# Fitting a nanobody to a Pseudomonas Rid family hydrolase

How can a binder cover exposed hydrophobic side chains while also accommodating the charged and polar groups beside them? That is the problem posed by this site on a Rid family hydrolase from Pseudomonas, where helix, strand and loop meet. Every judgement of binding here comes from a prediction of the interface, so structures and outcomes alike are computed rather than measured.

Target sequence: MSIGKCLSHIVVNKGTAYLTGQAPVDRDQGICGRARQVLALIGELLRSADTCEANINFAQLWLKHVVRDFLAMNSVWEEWISHESLPARATVEANLAADSILVDIALQAAID

Starting nanobody (VHH): QVQLQESGGGLVQAGGSLRLSCAASGSLSSDTVVGWYRQAPGKQRELVAVILDTRTYYADSVKGRFTISRDNAKNTVYLQMDSLRPEDTAVYYCNAVRLLGYGRGYWGQGTQVTVSS

Modelled complex:
């Protein structure tokens, strides 16, 4: 895993992968494009830890504009997530780390 | 399971008004996000307006002309459409998803709005 100056992208402990929050790189897209980028990054991180979307235990979603963006973001989420094993999820509105960020997602997954 | 039924569409002349209804078969909780979308022939579906509890959002193309509102006693969300233009012609759909609970989003079957010049 790439290690930055103050965090890891993934921490594995006792059979669980903890993923750092992910925000989109290309911020010129609407909420759907941004959500797809974030979920693609998460999928790559999950696979690098030998796990997958079906093993997600809990997901925290932050939206800058929950009223405007929730329905569209949720549609992208429903297409991406495994419906065999749905995770717990919390979605909240918040000012995010940069003004250009509309969505940020952090989650944890079991490693079987 | 909650079902959605749109109604209130029809033919109207430019400058006229229509009120669309999205009636739910069961109670809509205050954390249910309800949105109106529209799809014109050959175009992608686009968001028109959203309500969550008392908070609202409108697409730029309809601000000042459309008003979304909610009647919890009737489990119904309305879209009041004033100053209609031919460009508003589309099938209008409502969609509802709970923000804080379990469950999939629900869609209605759509209602046609046709605005003649």

Numbering runs sequentially along each chain and follows no antibody scheme. Each variant is compared with the baseline, the best design so far.

## The hydrophobic patch and neighbouring strand

Binder L99 in CDR3 rests against target V66, F70 and T91, while binder L100 grazes T91. Should L99T with L100S be considered a gain-of-binding variant?

Prediction: No, binding is about neutral, and the baseline stays. T99 keeps only F70, and S100 has no lasting contact. The lost packing seems dispensable, at least in this pairing.

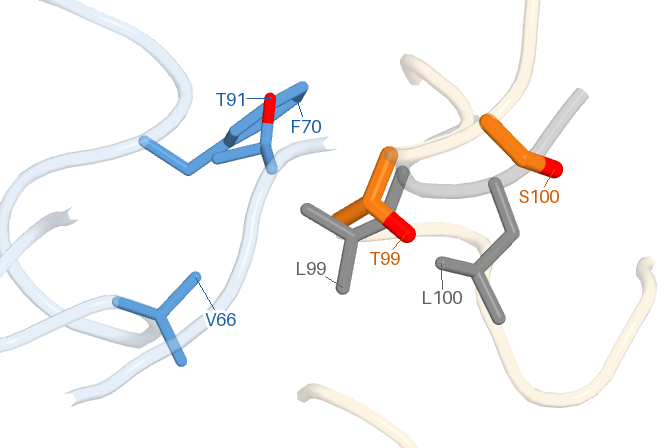
L99T and L100S near target V66, F70 and T91, with old side chains gray, new ones orange and target residues blue. The close-ups each come from a single predicted structure, whose polar contacts are dashed; only those that persist from model to model count as bonds in the text.

Binder R55 in CDR2 lies against target V67 and forms a salt bridge with E93. Should R55H be avoided?

Prediction: Yes, binding drops. H55 only brushes V67 and makes no salt bridge, probably because histidine is shorter and mostly uncharged.

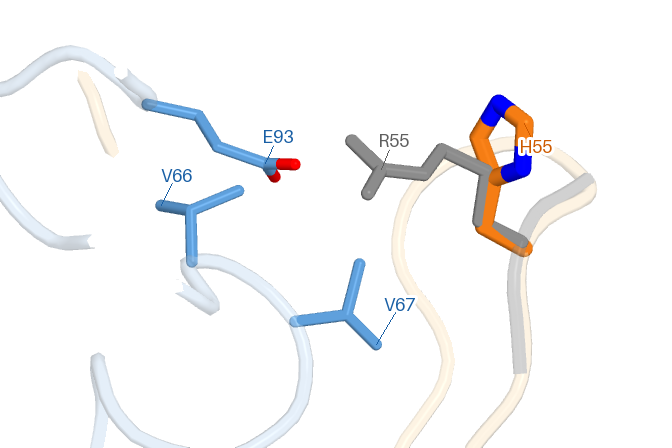
R55H with target V66, V67 and E93.

Binder L100 makes only glancing contact with target T91. Does L100R make this nanobody a better binder?

Prediction: Yes, it does, and R100 enters the baseline. The arginine finds no steady partner on the target, so the contacts leave this gain unexplained.

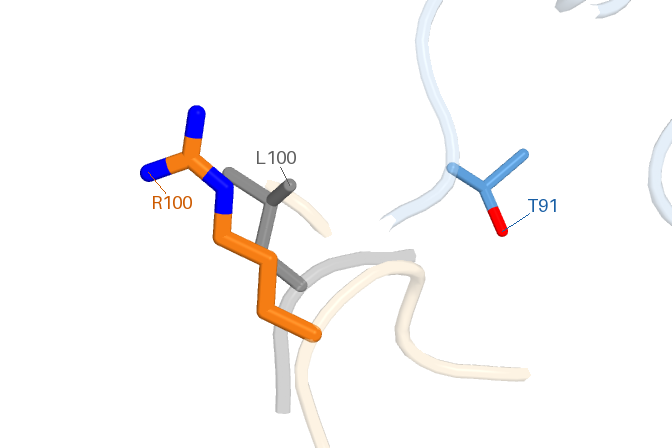
L100R beside target T91.

Binder R55 still touches target V67 and pairs with E93. What's the verdict on R55M?

Prediction: Unfavourable, with weaker binding. Methionine preserves the packing against V67 but loses the salt bridge, which suggests that the charge itself matters.

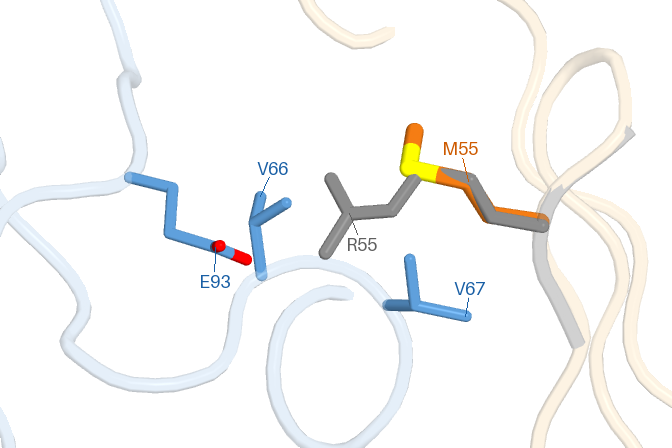
R55M with target V66, V67 and E93.

Binder N95, at the base of CDR3, scarcely reaches target L71. In which direction, if any, does N95W move binding?

Prediction: Downward, as binding deteriorates. W95 does settle against L71, so the contacts alone do not explain the loss. Its large ring may be hard to accommodate here.

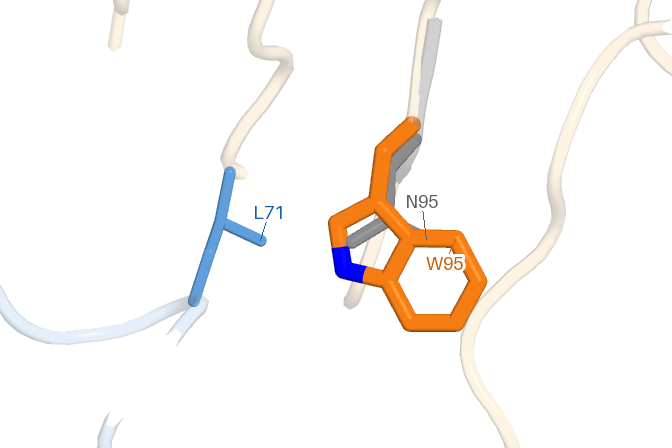
N95W beside target L71.

Binder V33 in CDR1 sits on target F70 and L71, while binder R55 engages V67 and E93. Is it correct to say that V33I with R55G outperforms the baseline?

Prediction: Incorrect; it underperforms by a wide margin. I33 keeps both contacts, whereas G55 loses E93 and hardly meets V67. The missing salt bridge is a likely contributor, though neither substitution is tested alone.

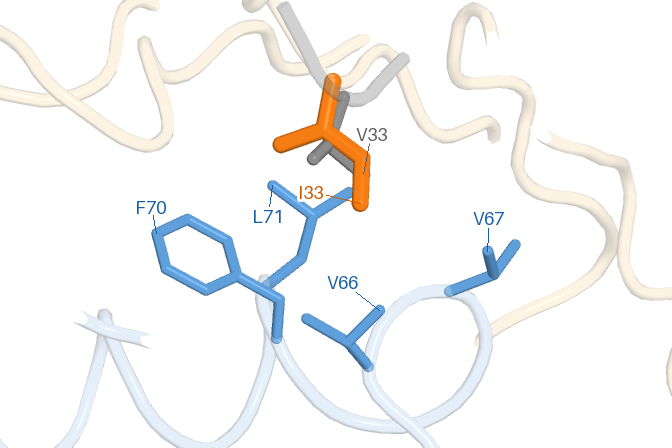
V33I with target V66, V67, F70 and L71.

Binder Y57 in CDR2 leans on target R68. Should Y57H be considered a gain-of-binding variant?

Prediction: No, binding is essentially unchanged, and Y57 stays. Histidine also lies against R68, so either ring appears adequate.

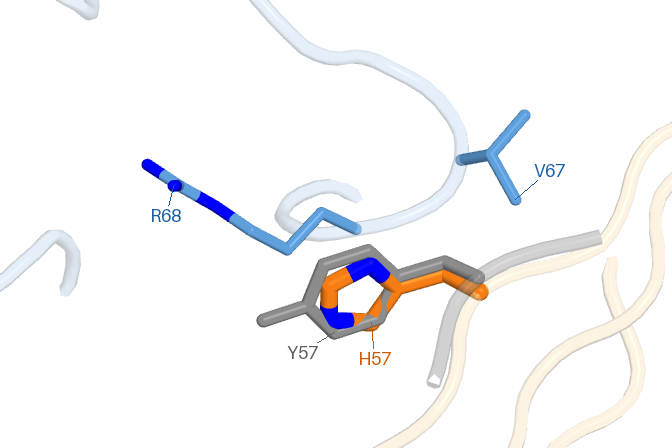
Y57H with target V67 and R68.

In the current baseline, binder L99 contacts target F70 and T91. Should L99W be avoided?

Prediction: Yes, binding falls. W99 touches V66 instead of those two residues, perhaps because it is too bulky for the space that leucine occupies.

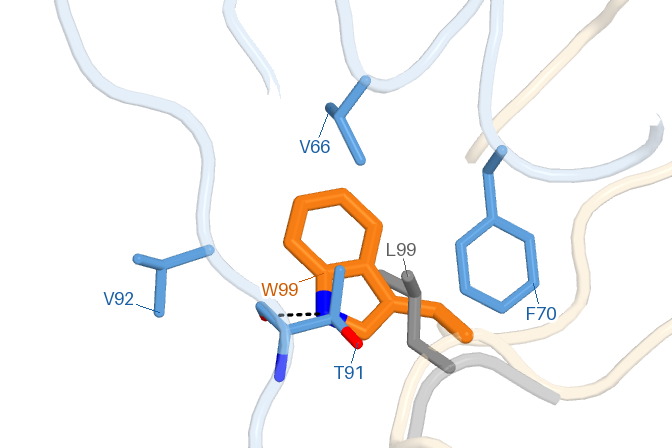
L99W with target V66, F70, T91 and V92.

## The polar end of the helix and adjoining loop

Binder G105 in CDR3 only skims target E78 in this baseline. Does G105S make the nanobody a better binder?

Prediction: Yes, it does, and S105 is carried forward. Its backbone hydrogen-bonds to E78, while target N74 gains packing from binder V97 and a hydrogen bond from the backbone of binder G103. Serine is less flexible than glycine and may steady CDR3 against the helix.

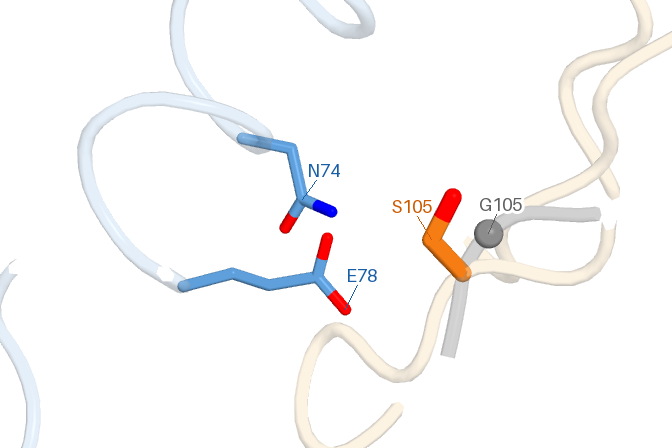
G105S with target N74 and E78.

Binder L52 in CDR2 touches target V67, and binder Y102 in CDR3 rests on the target loop at L86 and P87. What's the verdict on L52Y with Y102R?

Prediction: Favourable. Binding improves, and both substitutions join the baseline. Y52 keeps the V67 contact, while R102 lies along L86, P87 and A88 and hydrogen-bonds to the L86 backbone. Binder S105 also adds a side-chain hydrogen bond to E78. The new CDR3 contacts plausibly help, but this variant cannot divide the credit.

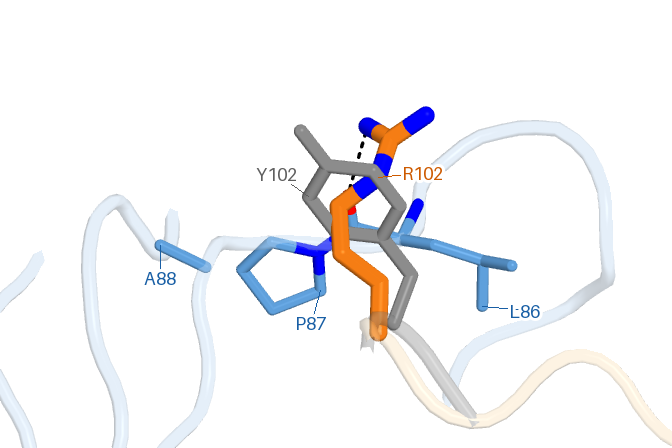
Y102R with target L86, P87 and A88.

Binder R102 now spans target L86, P87 and A88 and bonds to the L86 backbone. Which way, if either, does binding shift with R102Y?

Prediction: Downward, to weaker binding. Tyrosine retains only the packing against L86. Because Y52 remains, this reversal isolates a benefit from R102, probably owed to its reach and its hydrogen bond.

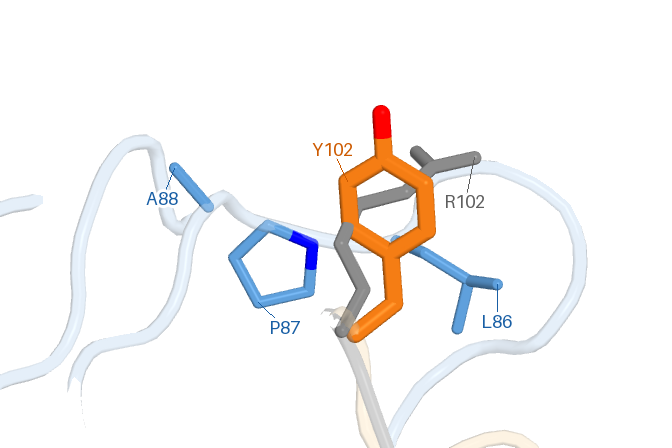
R102Y with target L86, P87 and A88.

Binder R104 in CDR3 makes only faint contact with target E78, H83 and L86. Is it correct to say that R104G outperforms the baseline?

Prediction: Incorrect; it falls far short. G104 just grazes E78, binder V97 loses target N74, and binder R102 loses P87 and A88. Arginine may support the shape of CDR3, or glycine may leave it too mobile.

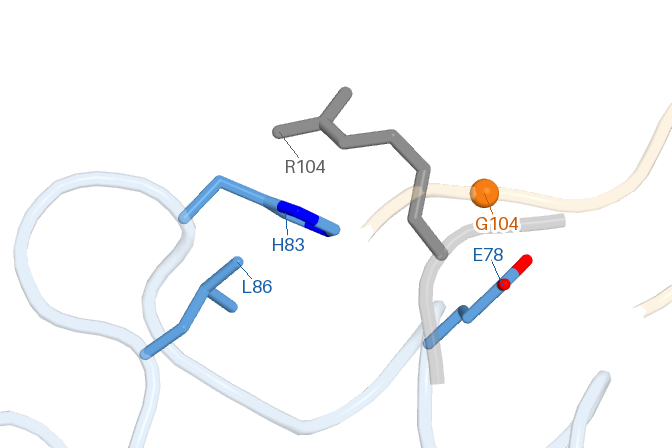
R104G with target E78, H83 and L86.

## Across the helical face

Binder L99 sits against target F70 and T91, and the backbone of binder G103 hydrogen-bonds to N74. Should L99V with G103Y be considered a gain-of-binding variant?

Prediction: No, it loses a great deal of binding. V99 keeps only F70, and Y103 has no stable contact. Binder Y52 gains target V66, but binder V50 loses L71, V97 loses N74, and R102 loses its hydrogen bond to L86. Since the smaller T99 is tolerated alongside S100, replacing the glycine may be the greater disturbance, although it is not isolated.

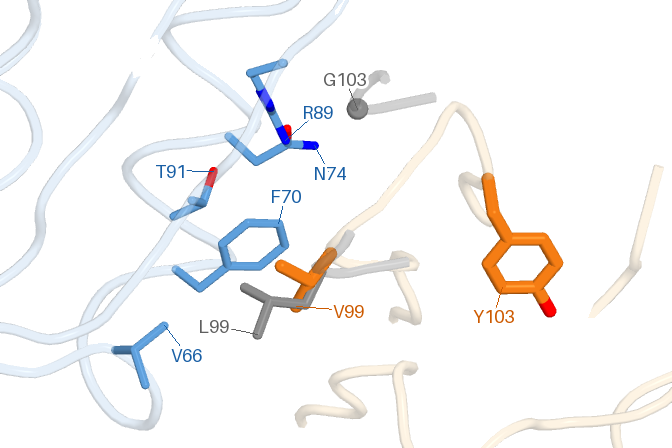
L99V and G103Y with target V66, F70, N74, R89 and T91.

Binder V33 nestles against target F70 and L71. Should V33Y be avoided?

Prediction: Yes, binding drops sharply. Y33 keeps both contacts and adds V66 and V67, yet binder Y52 loses V67, L99 loses T91, and R102 loses P87. The larger ring probably props the two surfaces apart.

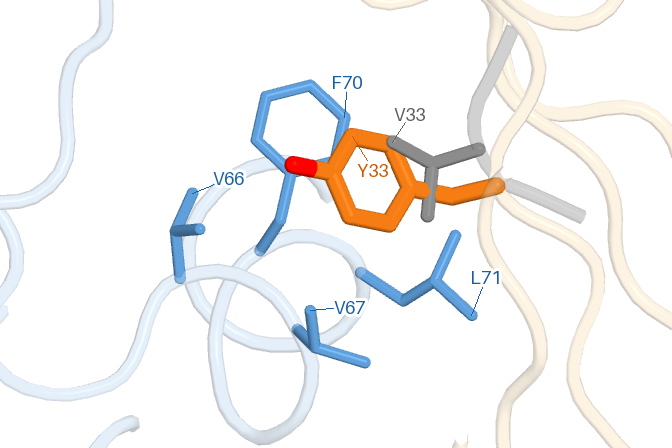
V33Y with target V66, V67, F70 and L71.

Binder L99 bridges target F70 in the helix and T91 in the strand. Does L99H make the nanobody a better binder?

Prediction: No, a much worse one. H99 keeps both contacts and adds a hydrogen bond to the T91 backbone, but binder R102 loses its bond to L86 and its packing against A88. A rigid, polar ring may fit poorly here and shift CDR3.

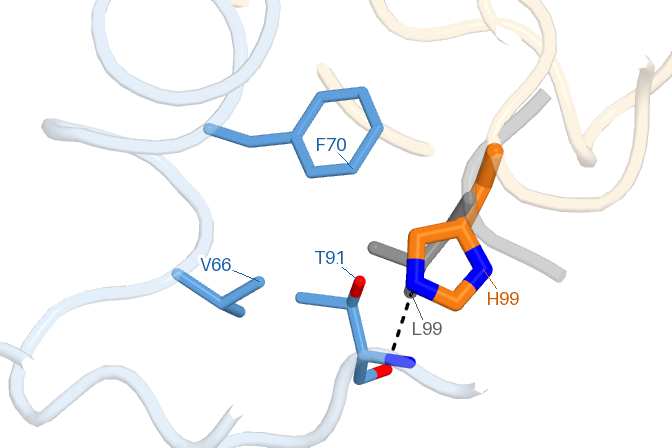
L99H with target V66, F70 and T91.

Binder S105 hydrogen-bonds to target E78 through both backbone and side chain. What's the verdict on S105T?

Prediction: Unfavourable, as binding weakens. T105 keeps both bonds and adds one to N74, but binder V97 no longer rests against N74. The extra methyl group may crowd this corner.

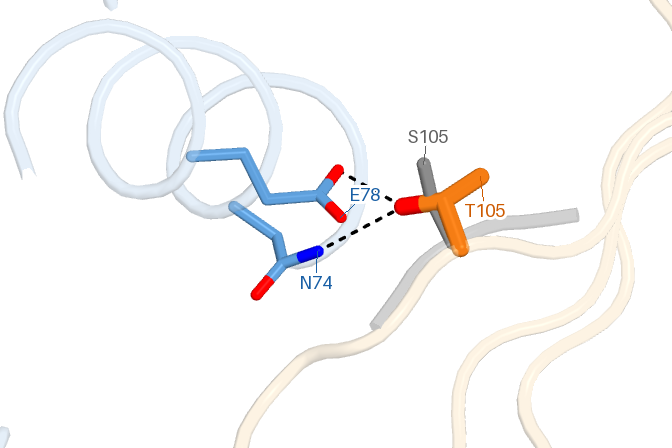
S105T with target N74 and E78.

## The whole interface

The best design carries L52Y, L100R, Y102R and G105S. Its interface is modelled with confidence, and it is predicted to bind far better than the starting nanobody.

Final sequence: QVQLQESGGGLVQAGGSLRLSCAASGSLSSDTVVGWYRQAPGKQRELVAVIYDTRTYYADSVKGRFTISRDNAKNTVYLQMDSLRPEDTAVYYCNAVRLRGRGRSYWGQGTQVTVSS

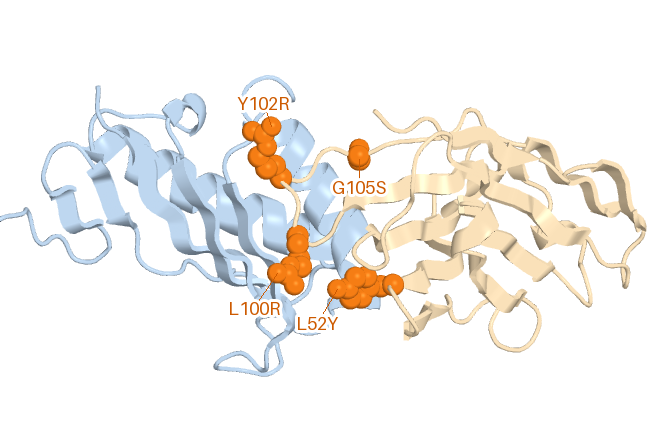
The final complex, with the target pale blue, the binder pale orange and side chains that differ from the start as orange spheres.

What does this target want from a binder? The predictions favour modest aliphatic side chains over target F70 and L71, supplied by binder V33, V50, V97 and L99. Binder Y37, Y52 and Y57 extend that packing along the helix, and histidine serves about as well at 57.

Around the patch, they favour a long, positive side chain at binder 55 for target E93, arginine at 102 for the stretch from L86 to A88, and serine at 105 for E78. They also favour keeping binder G103 beside target N74, along with binder R100 and R104, although those two arginines make little direct contact.

They disfavour removing the charge at binder 55, placing the tested rings at 33, 95 or 99, and using glycine at 104 or threonine at 105. In these models, an added contact tends not to pay when neighbouring residues lose theirs.